A 78-residue minibinder against an RNI-like protein: mutations at the interface

Target, an RNI-like protein from Glomeraceae (possibly one domain of a longer chain): MKYESIGKVLKLIAESYPNLKYLNISTLCNGFAENDKGLCAIVNSCHKIEYLNISKRTEFSETSICNVIRSCPRFQYLDLSFCRITNITIEEIAKSCPKLKYLNLRGYYE
Starting binder, a 78-residue minibinder: MKEFKFSFIHKGERYTYIFESAEDEISSSTLAFLLKQAIYPAEGDEDEFEVKIERGDKTLRKETLTASEVRKEFKKLQ

Computed backbone of the complex, before any changes:
Amino acid sequence: MKYESIGKVLKLIAESYPNLKYLNISTLCNGFAENDKGLCAIVNSCHKIEYLNISKRTEFSETSICNVIRSCPRFQYLDLSFCRITNITIEEIAKSCPKLKYLNLRGYYE
Amino acid sequence: MKEFKFSFIHKGERYTYIFESAEDEISSSTLAFLLKQAIYPAEGDEDEFEVKIERGDKTLRKETLTASEVRKEFKKLQ
């Protein structure tokens, strides 16, 4: 059985569904090393996302998370719990996501 | 760490913001961010927001505010 990286899965999703509105990858397989390739593909192709759950995905850098936030102004739901973020991400959300109805920042400290 | 939930209802739509803090109260910077989120959907000064702040199972704040009152509180935190 062949293991597919999260980055490859996200790239396929981004290429296949540029009008994607809902993305939840919090329950997919573990990634321990930092790897932003999947989110970069989303940033480049998917600007209509309204729902994103990447809870506990510690492989994504704060820079890549902020890039998604900047590129997807339609977010109504963000679950960033236990992600590697600081107040920089919170400031970006405040600037970029005027339609946000749900935000989960559990695990964020400071 | 304590879990906090800030929520408001505006015209039947619920908005929910969940975060954690070691402190027993929400910091002024966090409260300013949360009040700013209520300002976005406001259409006029008399729009009403049913605001609730919870810490774990405890309700710390529950009241109905107008958009004018939300903006006034936000400005005091700046």
């Amino acid at each position: 059985m062949k293991y597919e990286s999260i980055g490859k899965v996200l790239k396929l999703i981004a290429e296949s569904y540029p009008n994607l509105k809902y993305l939840n990858i919090s329950t997919l397989c573990n990634g321990f090393a930092e790897n932003d390739k999947g989110l970069c593909a989303i940033v480049n192709s998917c600007h209509k996302i309204e729902y994103l759950n990447i809870s506990k995905r510690t492989e994504f850098s704060e820079t890549s998370i902020c890039n998604v936030i900047r590129s997807c102004p339609r977010f109504q739901y963000l679950d960033l719990s236990f992600c590697r973020i600081t107040n920089i991400t919170i400031e970006e959300i405040a600037k970029s996501c005027p339609k946000l109805k749900y935000l989960n920042l559990r695990g964020y400290y400071e | 760490m304590k879990e906090f939930k800030f929520s408001f209802i505006h015209k039947g739509e619920r908005y929910t913001y969940i975060f954690e803090s070691a402190e027993d109260e929400i910091s002024s910077s966090t409260l300013a961010f949360l009040l700013k989120q209520a300002i976005y959907p406001a259409e006029g000064d008399e729009d009403e927001f049913e605001v609730k702040i919870e810490r774990g199972d405890k309700t710390l704040r529950k009241e109905t505010l107008t958009a004018s009152e939300v903006r006034k509180e936000f400005k005091k935190l700046q």

RNI-like proteins are built from leucine-rich repeats, and the site used here lies at the end of the chain shown. On the target it comprises a helix (N87, I90, E91, I93, A94, K95), a short strand (Y102, L103, N104) and loops contributing C97, P98, L100, K101, L105, R106, G107, Y108, Y109 and E110. The structures and rankings below all come from a computer model that predicts structure; no experiment has tested them, and whether any of these designs really binds is unknown.

In the starting model, the binder meets this site with two elements. Its strand 2 runs beside the target's strand: T16 and I18 make backbone hydrogen bonds with K101, L103 and L105, while the side chain of Y17 hydrogen-bonds to the backbone of L100. Its helix 1 lies against the target's helix, with F33 on I90, I93, A94 and L103, and Y40 touching P98 and hydrogen-bonding to the backbone of A94. Around these sit charged pairs, E13 with K101 and both E3 and E20 with R106. Y15 rests on K101, and M1 on Y109. Each round below mutates the working design, meaning the best-ranked design so far.

Round 1. The mutations are F6→L in strand 1 and A22→D in the loop after strand 2. Neither F6 nor A22 has a lasting contact with the target in the starting model. The double mutant ranks far lower than the start, which remains the working design. The model no longer settles on a placement for the binder, so there are no new contacts to read. Nothing in the old contacts explains so large a drop; the negative charge that D22 adds is one possible cause.

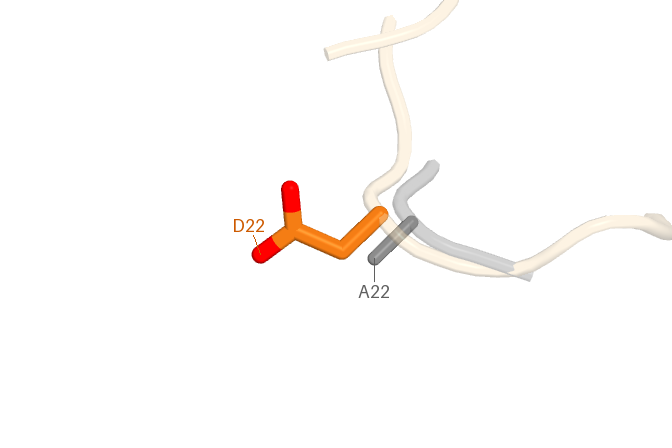
Close-up of A22→D, old side chain gray and new one orange; target residues, blue in these close-ups, are all too far away to be drawn. Dashes in these pictures mark polar contacts in a single prediction; the description keeps to bonds found in a majority of the models.

Round 2. Two neighbours at the start of helix 1 change together, S29→L and T30→Y. Both old side chains are small and polar, and neither holds on to the target. The predicted affinity increases, and the pair is carried forward. L29 now lies against N87 and I90, Y30 reaches I90, Y108 and E110, and nearby K36 gains a contact with A94. The likely reason is added apolar and aromatic surface beside I90, though the two mutations can't be told apart here.

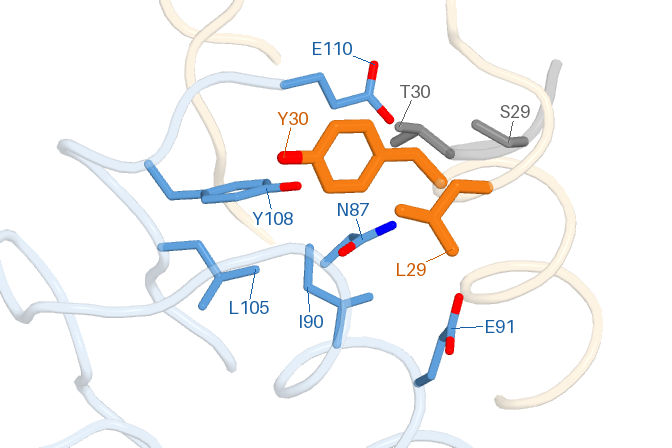
Close-up of S29→L and T30→Y, with target residues N87, I90, E91, L105, Y108 and E110.

Round 3. The combination is E13→D, L29→A and Y40→A. E13 forms a salt bridge with K101, L29 covers N87 and I90, and Y40 touches P98 while its side chain hydrogen-bonds to the backbone of A94. This triple mutant falls far below the working design, which stays as it was. D13 keeps the salt bridge, so the charge pair itself survives. A29 only grazes N87 and I90, and A40 has no lasting contact. New contacts do appear, from F19 to L105 and from the side chains of K36 and Q37 to the backbone of A94, but they don't make up the difference. Alanine's small side chain probably leaves too little on the helix face, at position 29, position 40 or both.

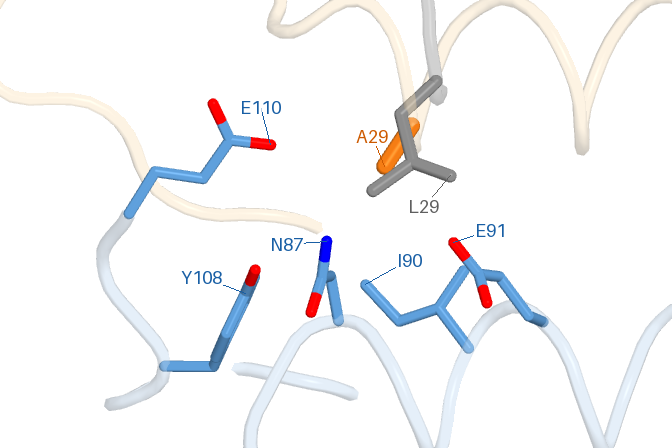
Close-up of L29→A, with target residues N87, I90, E91, Y108 and E110.

Round 4. Here E3→Q, Q37→A and Y40→E are combined. E3 pairs with R106, Q37 lightly touches I93, A94, C97 and L100, and Y40 makes its contacts with A94 and P98. Predicted affinity decreases sharply, and the working design is kept. The model can't place this variant reliably, so the fate of each contact is unknown. Q3 has no charge to offer R106, and E40 puts an acid where an aromatic ring had been; either could contribute.

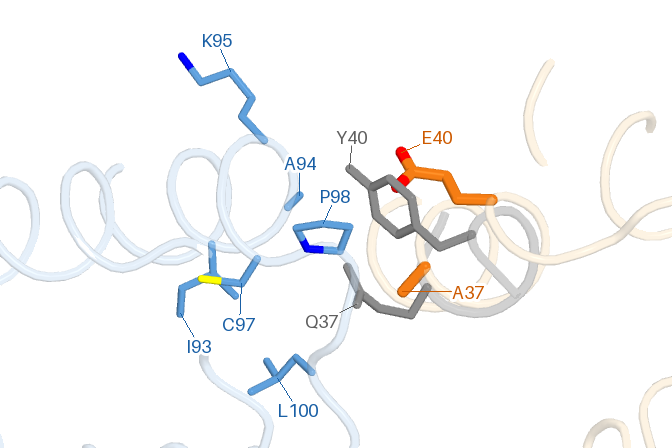
Close-up of Y40→E and Q37→A, with target residues I93, A94, K95, C97, P98 and L100.

Round 5. All three mutations fall in strand 2: E13→K, Y15→N and E20→L. E13 pairs with K101, Y15 lies on the same lysine, and E20 touches R106 and hydrogen-bonds through its side chain to the backbone of G107. The variant ranks far lower and is dropped. No dependable pose emerges. Charge offers a plausible reason, since K13 would face K101 with a like charge and L20 has no charge for R106, but the loss of the Y15 ring is mixed in with both.

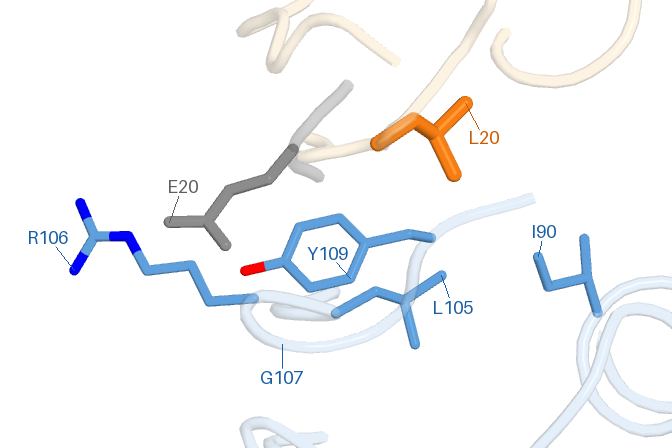
Close-up of E20→L, the variant laid onto the earlier design's pose, with target residues I90, L105, R106, G107 and Y109.

Round 6. E3→I, L29→A and E54→T are tried together. E3 holds its salt bridge with R106 and L29 its contacts with N87 and I90, while E54, in strand 3, is away from the target. The result ranks lower, by a clear but not drastic margin, so the working design stands. I3 still touches R106, now without a charge, and E20 takes up a salt bridge with that arginine. A29 is left with only a light touch on E110, and K36 loses A94. The smaller apolar surface at 29 and the lost charge at 3 are both reasonable suspects.

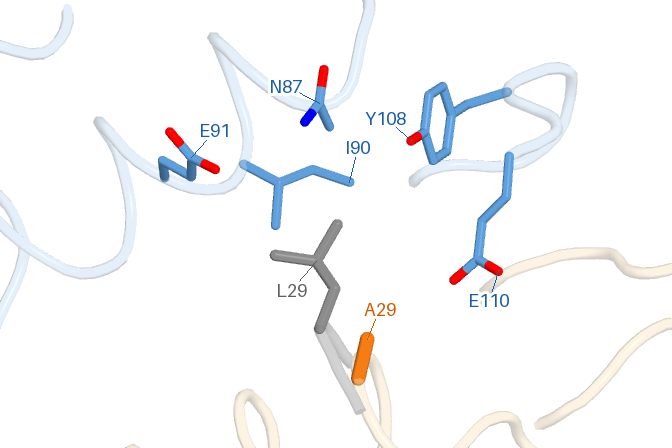
Close-up of L29→A, with target residues N87, I90, E91, Y108 and E110.

Round 7. Two helix 1 positions change, F33→E and Y40→H. F33 sits among I90, I93, A94 and L103, and Y40 contacts P98 and the backbone of A94. Against the working design this is a large step down, and neither mutation is kept. E33 retains only A94, H40 has no lasting contact, and K36 comes away from A94. Y30 reaches L105 and the side chain of Q37 hydrogen-bonds to the backbone of I93, without rescuing the ranking. A charged acid suits such an apolar surface poorly, which probably accounts for part of the loss.

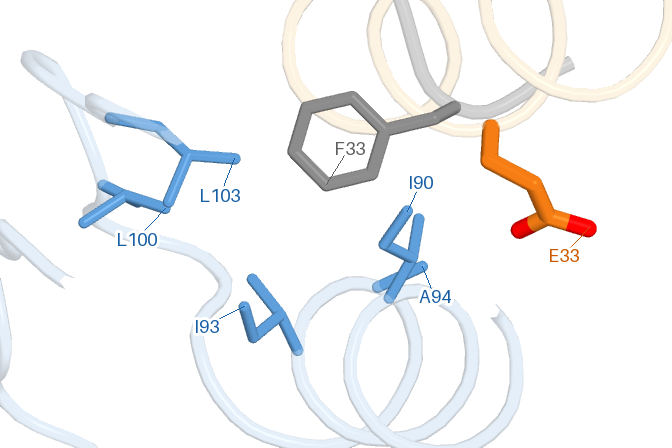
Close-up of F33→E, with target residues I90, I93, A94, L100 and L103.

Round 8. The set is M1→I, R14→W and Y40→Q. M1 rests on Y109, R14 only brushes K101, and Y40 has its usual contacts with A94 and P98. Predicted affinity decreases by a large amount, leaving the working design unchanged. The model finds no reliable placement. Q40 is polar but has no aromatic ring, which may matter beside P98; the other two mutations can't be excluded.

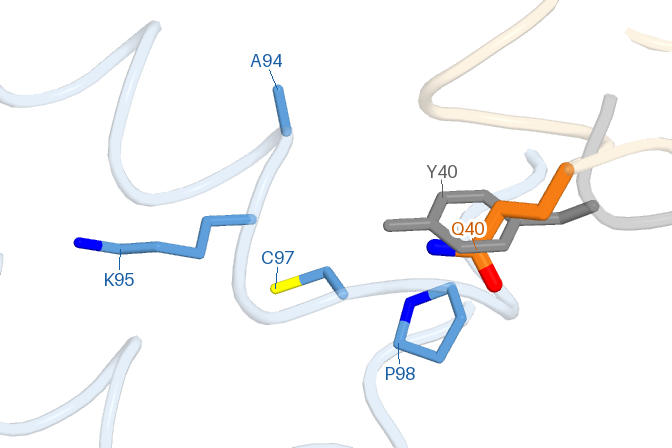
Close-up of Y40→Q, the variant laid onto the earlier design's pose, with target residues A94, K95, C97 and P98.

Round 9. F19→M in strand 2 joins K36→R in helix 1. F19 has just a light contact with L105, and K36 lies against A94. The pair ranks far lower and goes no further. M19 now touches Y108, while Y30 loses that same tyrosine, and R36 makes only faint contact with A94 and K95. These small shifts don't clearly explain a drop of this size.

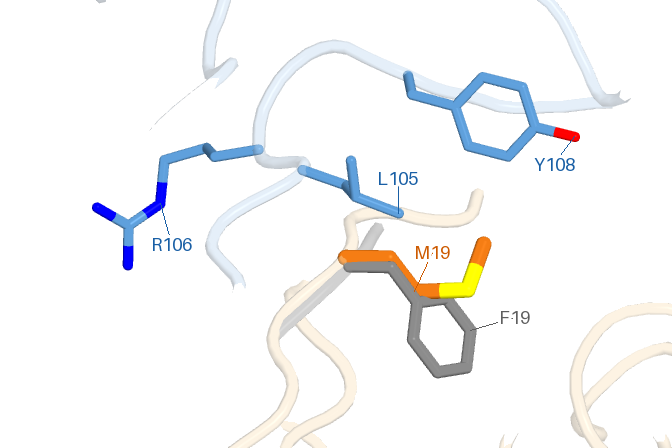
Close-up of F19→M, with target residues L105, R106 and Y108.

Round 10. Two tyrosines are replaced, Y17→I and Y40→M. The side chain of Y17 hydrogen-bonds to the backbone of L100 and also touches that leucine; the side chain of Y40 does the same kind of work at A94, next to P98. The double mutant lands far below the working design, which is retained. Its pose is too uncertain to read. Isoleucine and methionine can't make the hydrogen bonds that the tyrosine hydroxyls allow, a likely cost at one or both positions.

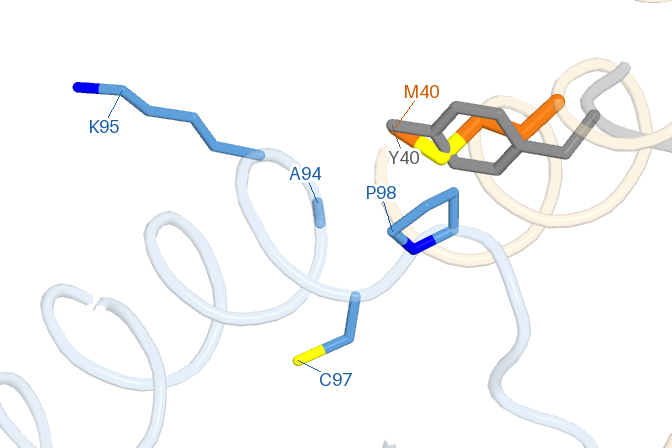
Close-up of Y40→M, with target residues A94, K95, C97 and P98.

Round 11. This time F33→L is paired with Y40→A. F33 spans I90, I93, A94 and L103, and Y40 holds A94 and P98. The predicted affinity decreases strongly, and both mutations are discarded. L33 touches I90 and E91 but no longer I93, A94 or L103; A40 has no steady partner, and K36 leaves A94. Leucine is apolar but smaller than phenylalanine, so it probably covers less of this surface, while the loss of Y40 is a second candidate.

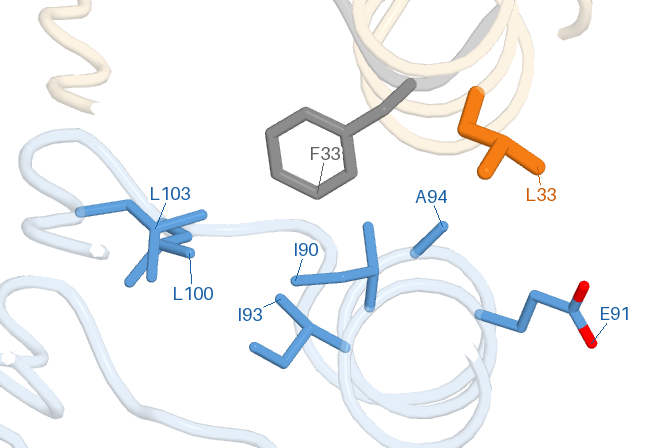
Close-up of F33→L, with target residues I90, E91, I93, A94, L100 and L103.

Round 12. L29→A, Y40→L and T64→S are combined. L29 covers N87 and I90, Y40 contacts P98 and the backbone of A94, and T64, in strand 4, doesn't meet the target. The variant ranks far lower, so the working design continues. L40 still touches P98 but no longer has the hydrogen bond to A94. A29 makes no lasting contact, and K36 again loses A94. Leucine's lack of a polar group at 40 is a likely contributor, alongside the smaller side chain at 29.

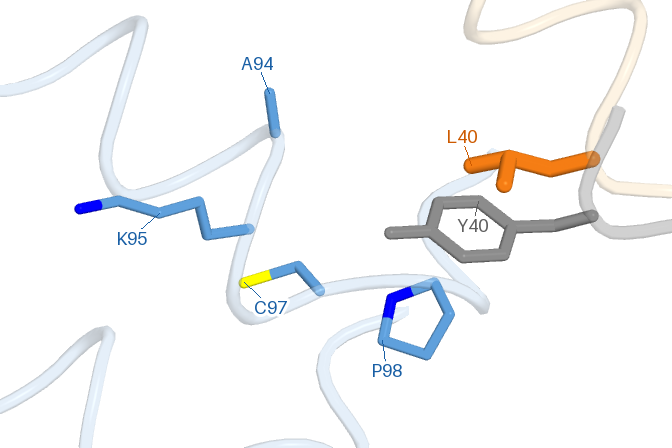
Close-up of Y40→L, with target residues A94, K95, C97 and P98.

Round 13. The mutations are M1→A and Y15→V. M1 rests on Y109 and Y15 on K101. The outcome is a large decrease in predicted affinity, and the working design stays in place. No trustworthy pose is available. Both replacements are smaller, and V15 also lacks the aromatic ring that lay on K101, so lost contact surface is a fair guess.

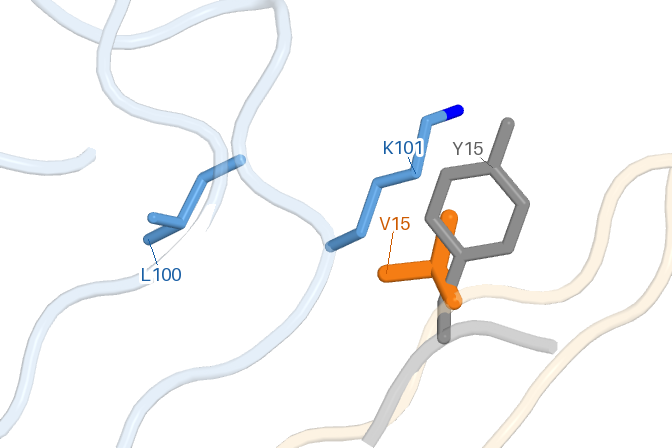
Close-up of Y15→V, with target residues L100 and K101.

Round 14. E3→D is tested with Y15→I. E3 forms its salt bridge with R106, and Y15 lies on K101. Once more the variant ranks far lower, and it is set aside. The model doesn't commit to a placement. D3 keeps the negative charge on a shorter side chain, whereas I15 gives up the ring altogether; the latter looks the larger chemical change, but the two aren't separated.

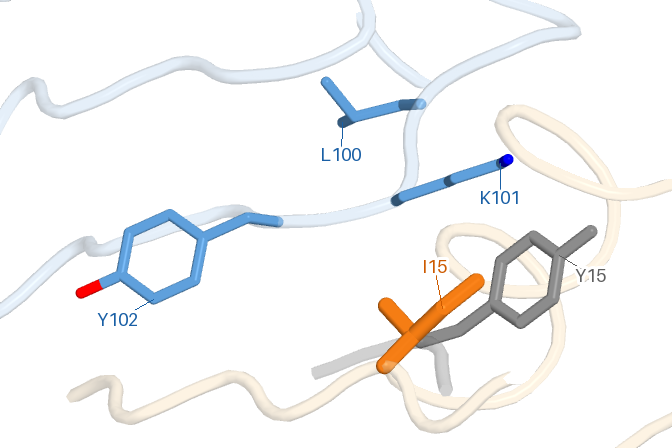
Close-up of Y15→I, the variant laid onto the earlier design's pose, with target residues L100, K101 and Y102.

Round 15. Three helix 1 mutations come together: L29→F, Q37→E and Y40→H. L29 touches N87 and I90, Q37 lightly contacts I93, A94, C97 and L100, and Y40 has its contacts with A94 and P98. The ranking drops far below that of the working design, which is kept. The predicted placement is unreliable. E37 would bring a negative charge to largely apolar neighbours, one possible reason among three.

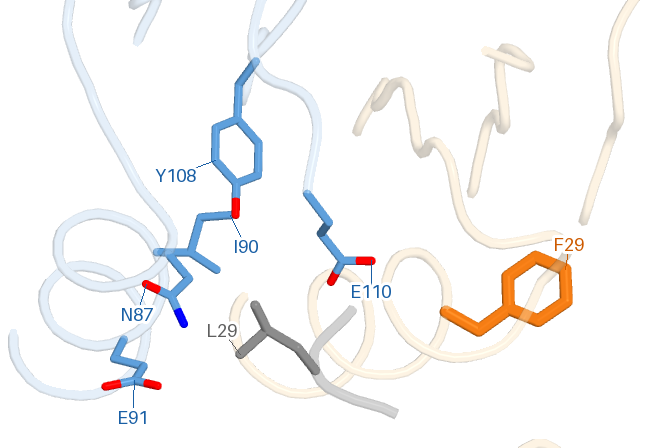
Close-up of L29→F, the variant laid onto the earlier design's pose, with target residues N87, I90, E91, Y108 and E110.

Round 16. M1→P is combined with S68→A and K72→A in helix 2. M1 touches Y109; S68 and K72 have no lasting contact with the target. The triple mutant ranks higher and becomes the working design. P1 keeps the contact with Y109, and the two alanines stay clear of the target. The change shows up elsewhere: F19 now meets I90, L103 and L105, while K36 loses A94. More apolar contact through F19 may help, but which mutation brings it about is unclear.

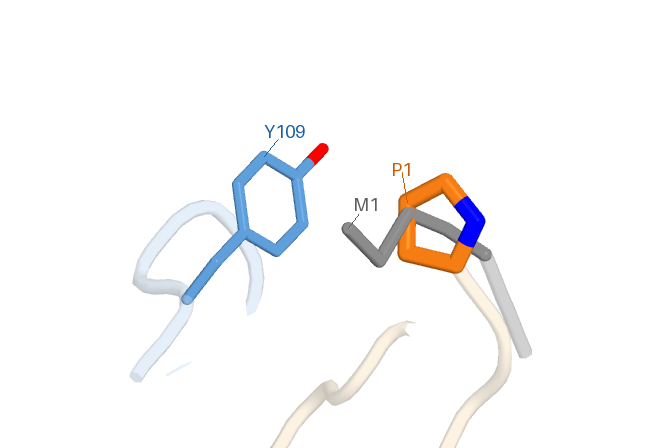
Close-up of M1→P, with target residue Y109.

Round 17. F6→L returns, this time with Y30→K. F6 has no lasting target contact, and Y30 touches Y108 and E110. The predicted affinity increases, and both mutations are carried forward. L6 remains away from the target, and K30 has no steady contact either. L29 gains E91, while I18 loses N104 and S27 loses a hydrogen bond to E110. On balance the contacts don't explain the gain. A positive charge in the neighbourhood of E110 might be favorable, but no salt bridge is seen.

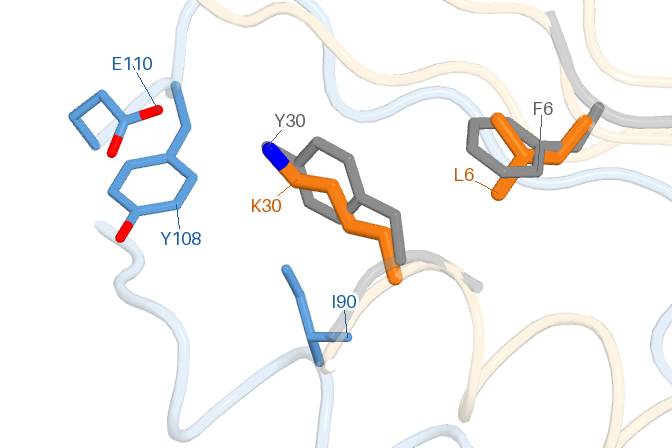
Close-up of Y30→K and F6→L, with target residues I90, Y108 and E110.

Round 18. Y17→M and F33→Y are made together. The side chain of Y17 hydrogen-bonds to the backbone of L100 and touches L100 and L103; F33 lies on I90, I93, A94 and L103. The variant ranks far lower, and the working design is unchanged. Its pose can't be read with confidence. M17 lacks the hydroxyl that made the hydrogen bond, and Y33 adds one to an apolar setting, so either is a plausible source of the loss.

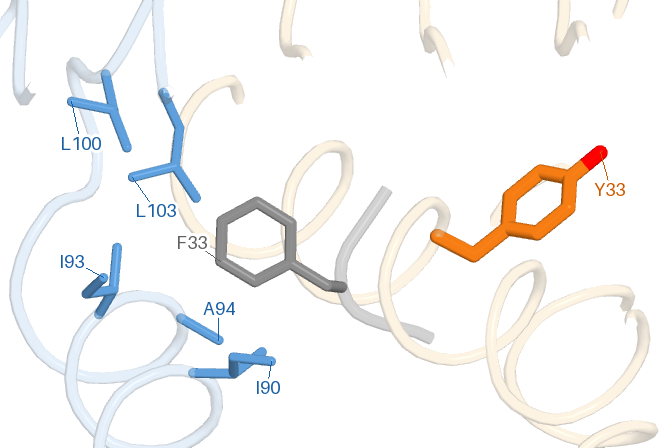
Close-up of F33→Y, the variant laid onto the earlier design's pose, with target residues I90, I93, A94, L100 and L103.

Round 19. P1→M restores the original first residue, and Y40→F removes only a hydroxyl. P1 touches Y109; Y40 contacts P98 and hydrogen-bonds to the backbone of A94. Predicted affinity decreases greatly, and neither mutation is kept. M1 still reaches Y109 and F40 still touches P98, but the hydrogen bond to A94 is gone. A22 loses Y109 and L29 loses E91, while I18 regains N104 and S27 regains E110. The missing hydroxyl at 40 is the likeliest reason, although the change at position 1 accompanies it.

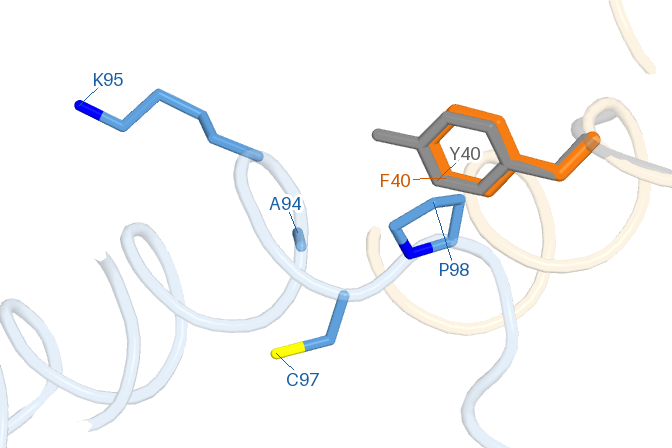
Close-up of Y40→F, with target residues A94, K95, C97 and P98.

The best-ranked design overall is the one from round 17. It differs from the start by M1→P, F6→L, S29→L, T30→K, S68→A and K72→A, and it ranks far higher than the start, with a confidently predicted interface.

Final design: PKEFKLSFIHKGERYTYIFESAEDEISSLKLAFLLKQAIYPAEGDEDEFEVKIERGDKTLRKETLTAAEVRAEFKKLQ

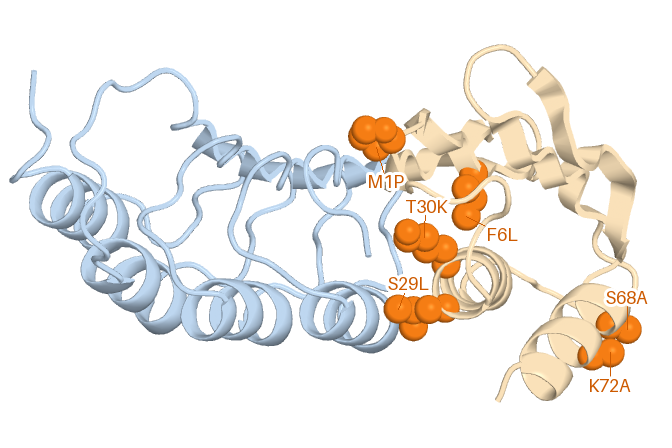
The whole final complex, target pale blue and binder pale orange, with the side chains that differ from the start shown as orange spheres.

What this target seems to want, as far as the predictions go, is an apolar helix face beside a well-paired strand. The most consistent signal is at binder position 40, where the predictions favor tyrosine. Alanine, leucine, methionine, phenylalanine, histidine, glutamine and glutamate all appear in variants that rank far lower. Leucine and phenylalanine even keep P98, which suggests that the ring alone isn't enough and that the hydrogen bond to the backbone of A94 counts too. Every one of these came with other mutations, so the case is strong but not isolated.

At position 33 the surface formed by I90, I93, A94 and L103 favors phenylalanine: glutamate, leucine and tyrosine all accompany large losses. Position 29 favors leucine against N87 and I90, with alanine and phenylalanine found only in lower-ranked variants. In strand 2, the predictions favor keeping Y17 for the backbone of L100 and Y15 for K101, since no aliphatic or small polar substitute appears in a successful combination. F19 is best left aromatic, on the evidence of a single paired test.

Charge should complement the target's basic residues. Acids at 3 and 20 suit R106, and an acid at 13 suits K101; lysine at 13 or leucine at 20 is best avoided, though those two were tested only together. Aspartate at 13 keeps the salt bridge, so its effect remains open.

Some positions are more permissive. Proline at 1 keeps Y109, lysine at 30 is accepted without a steady contact, and leucine at 6 appears in both a poor and a good combination, so its partners and the background matter. The alanines at 68 and 72 lie away from the interface, and their share of the gain is unknown. The predictions therefore favor holding the tyrosines, F33 and the acidic residues fixed, and looking for further gains around them, ideally one mutation at a time.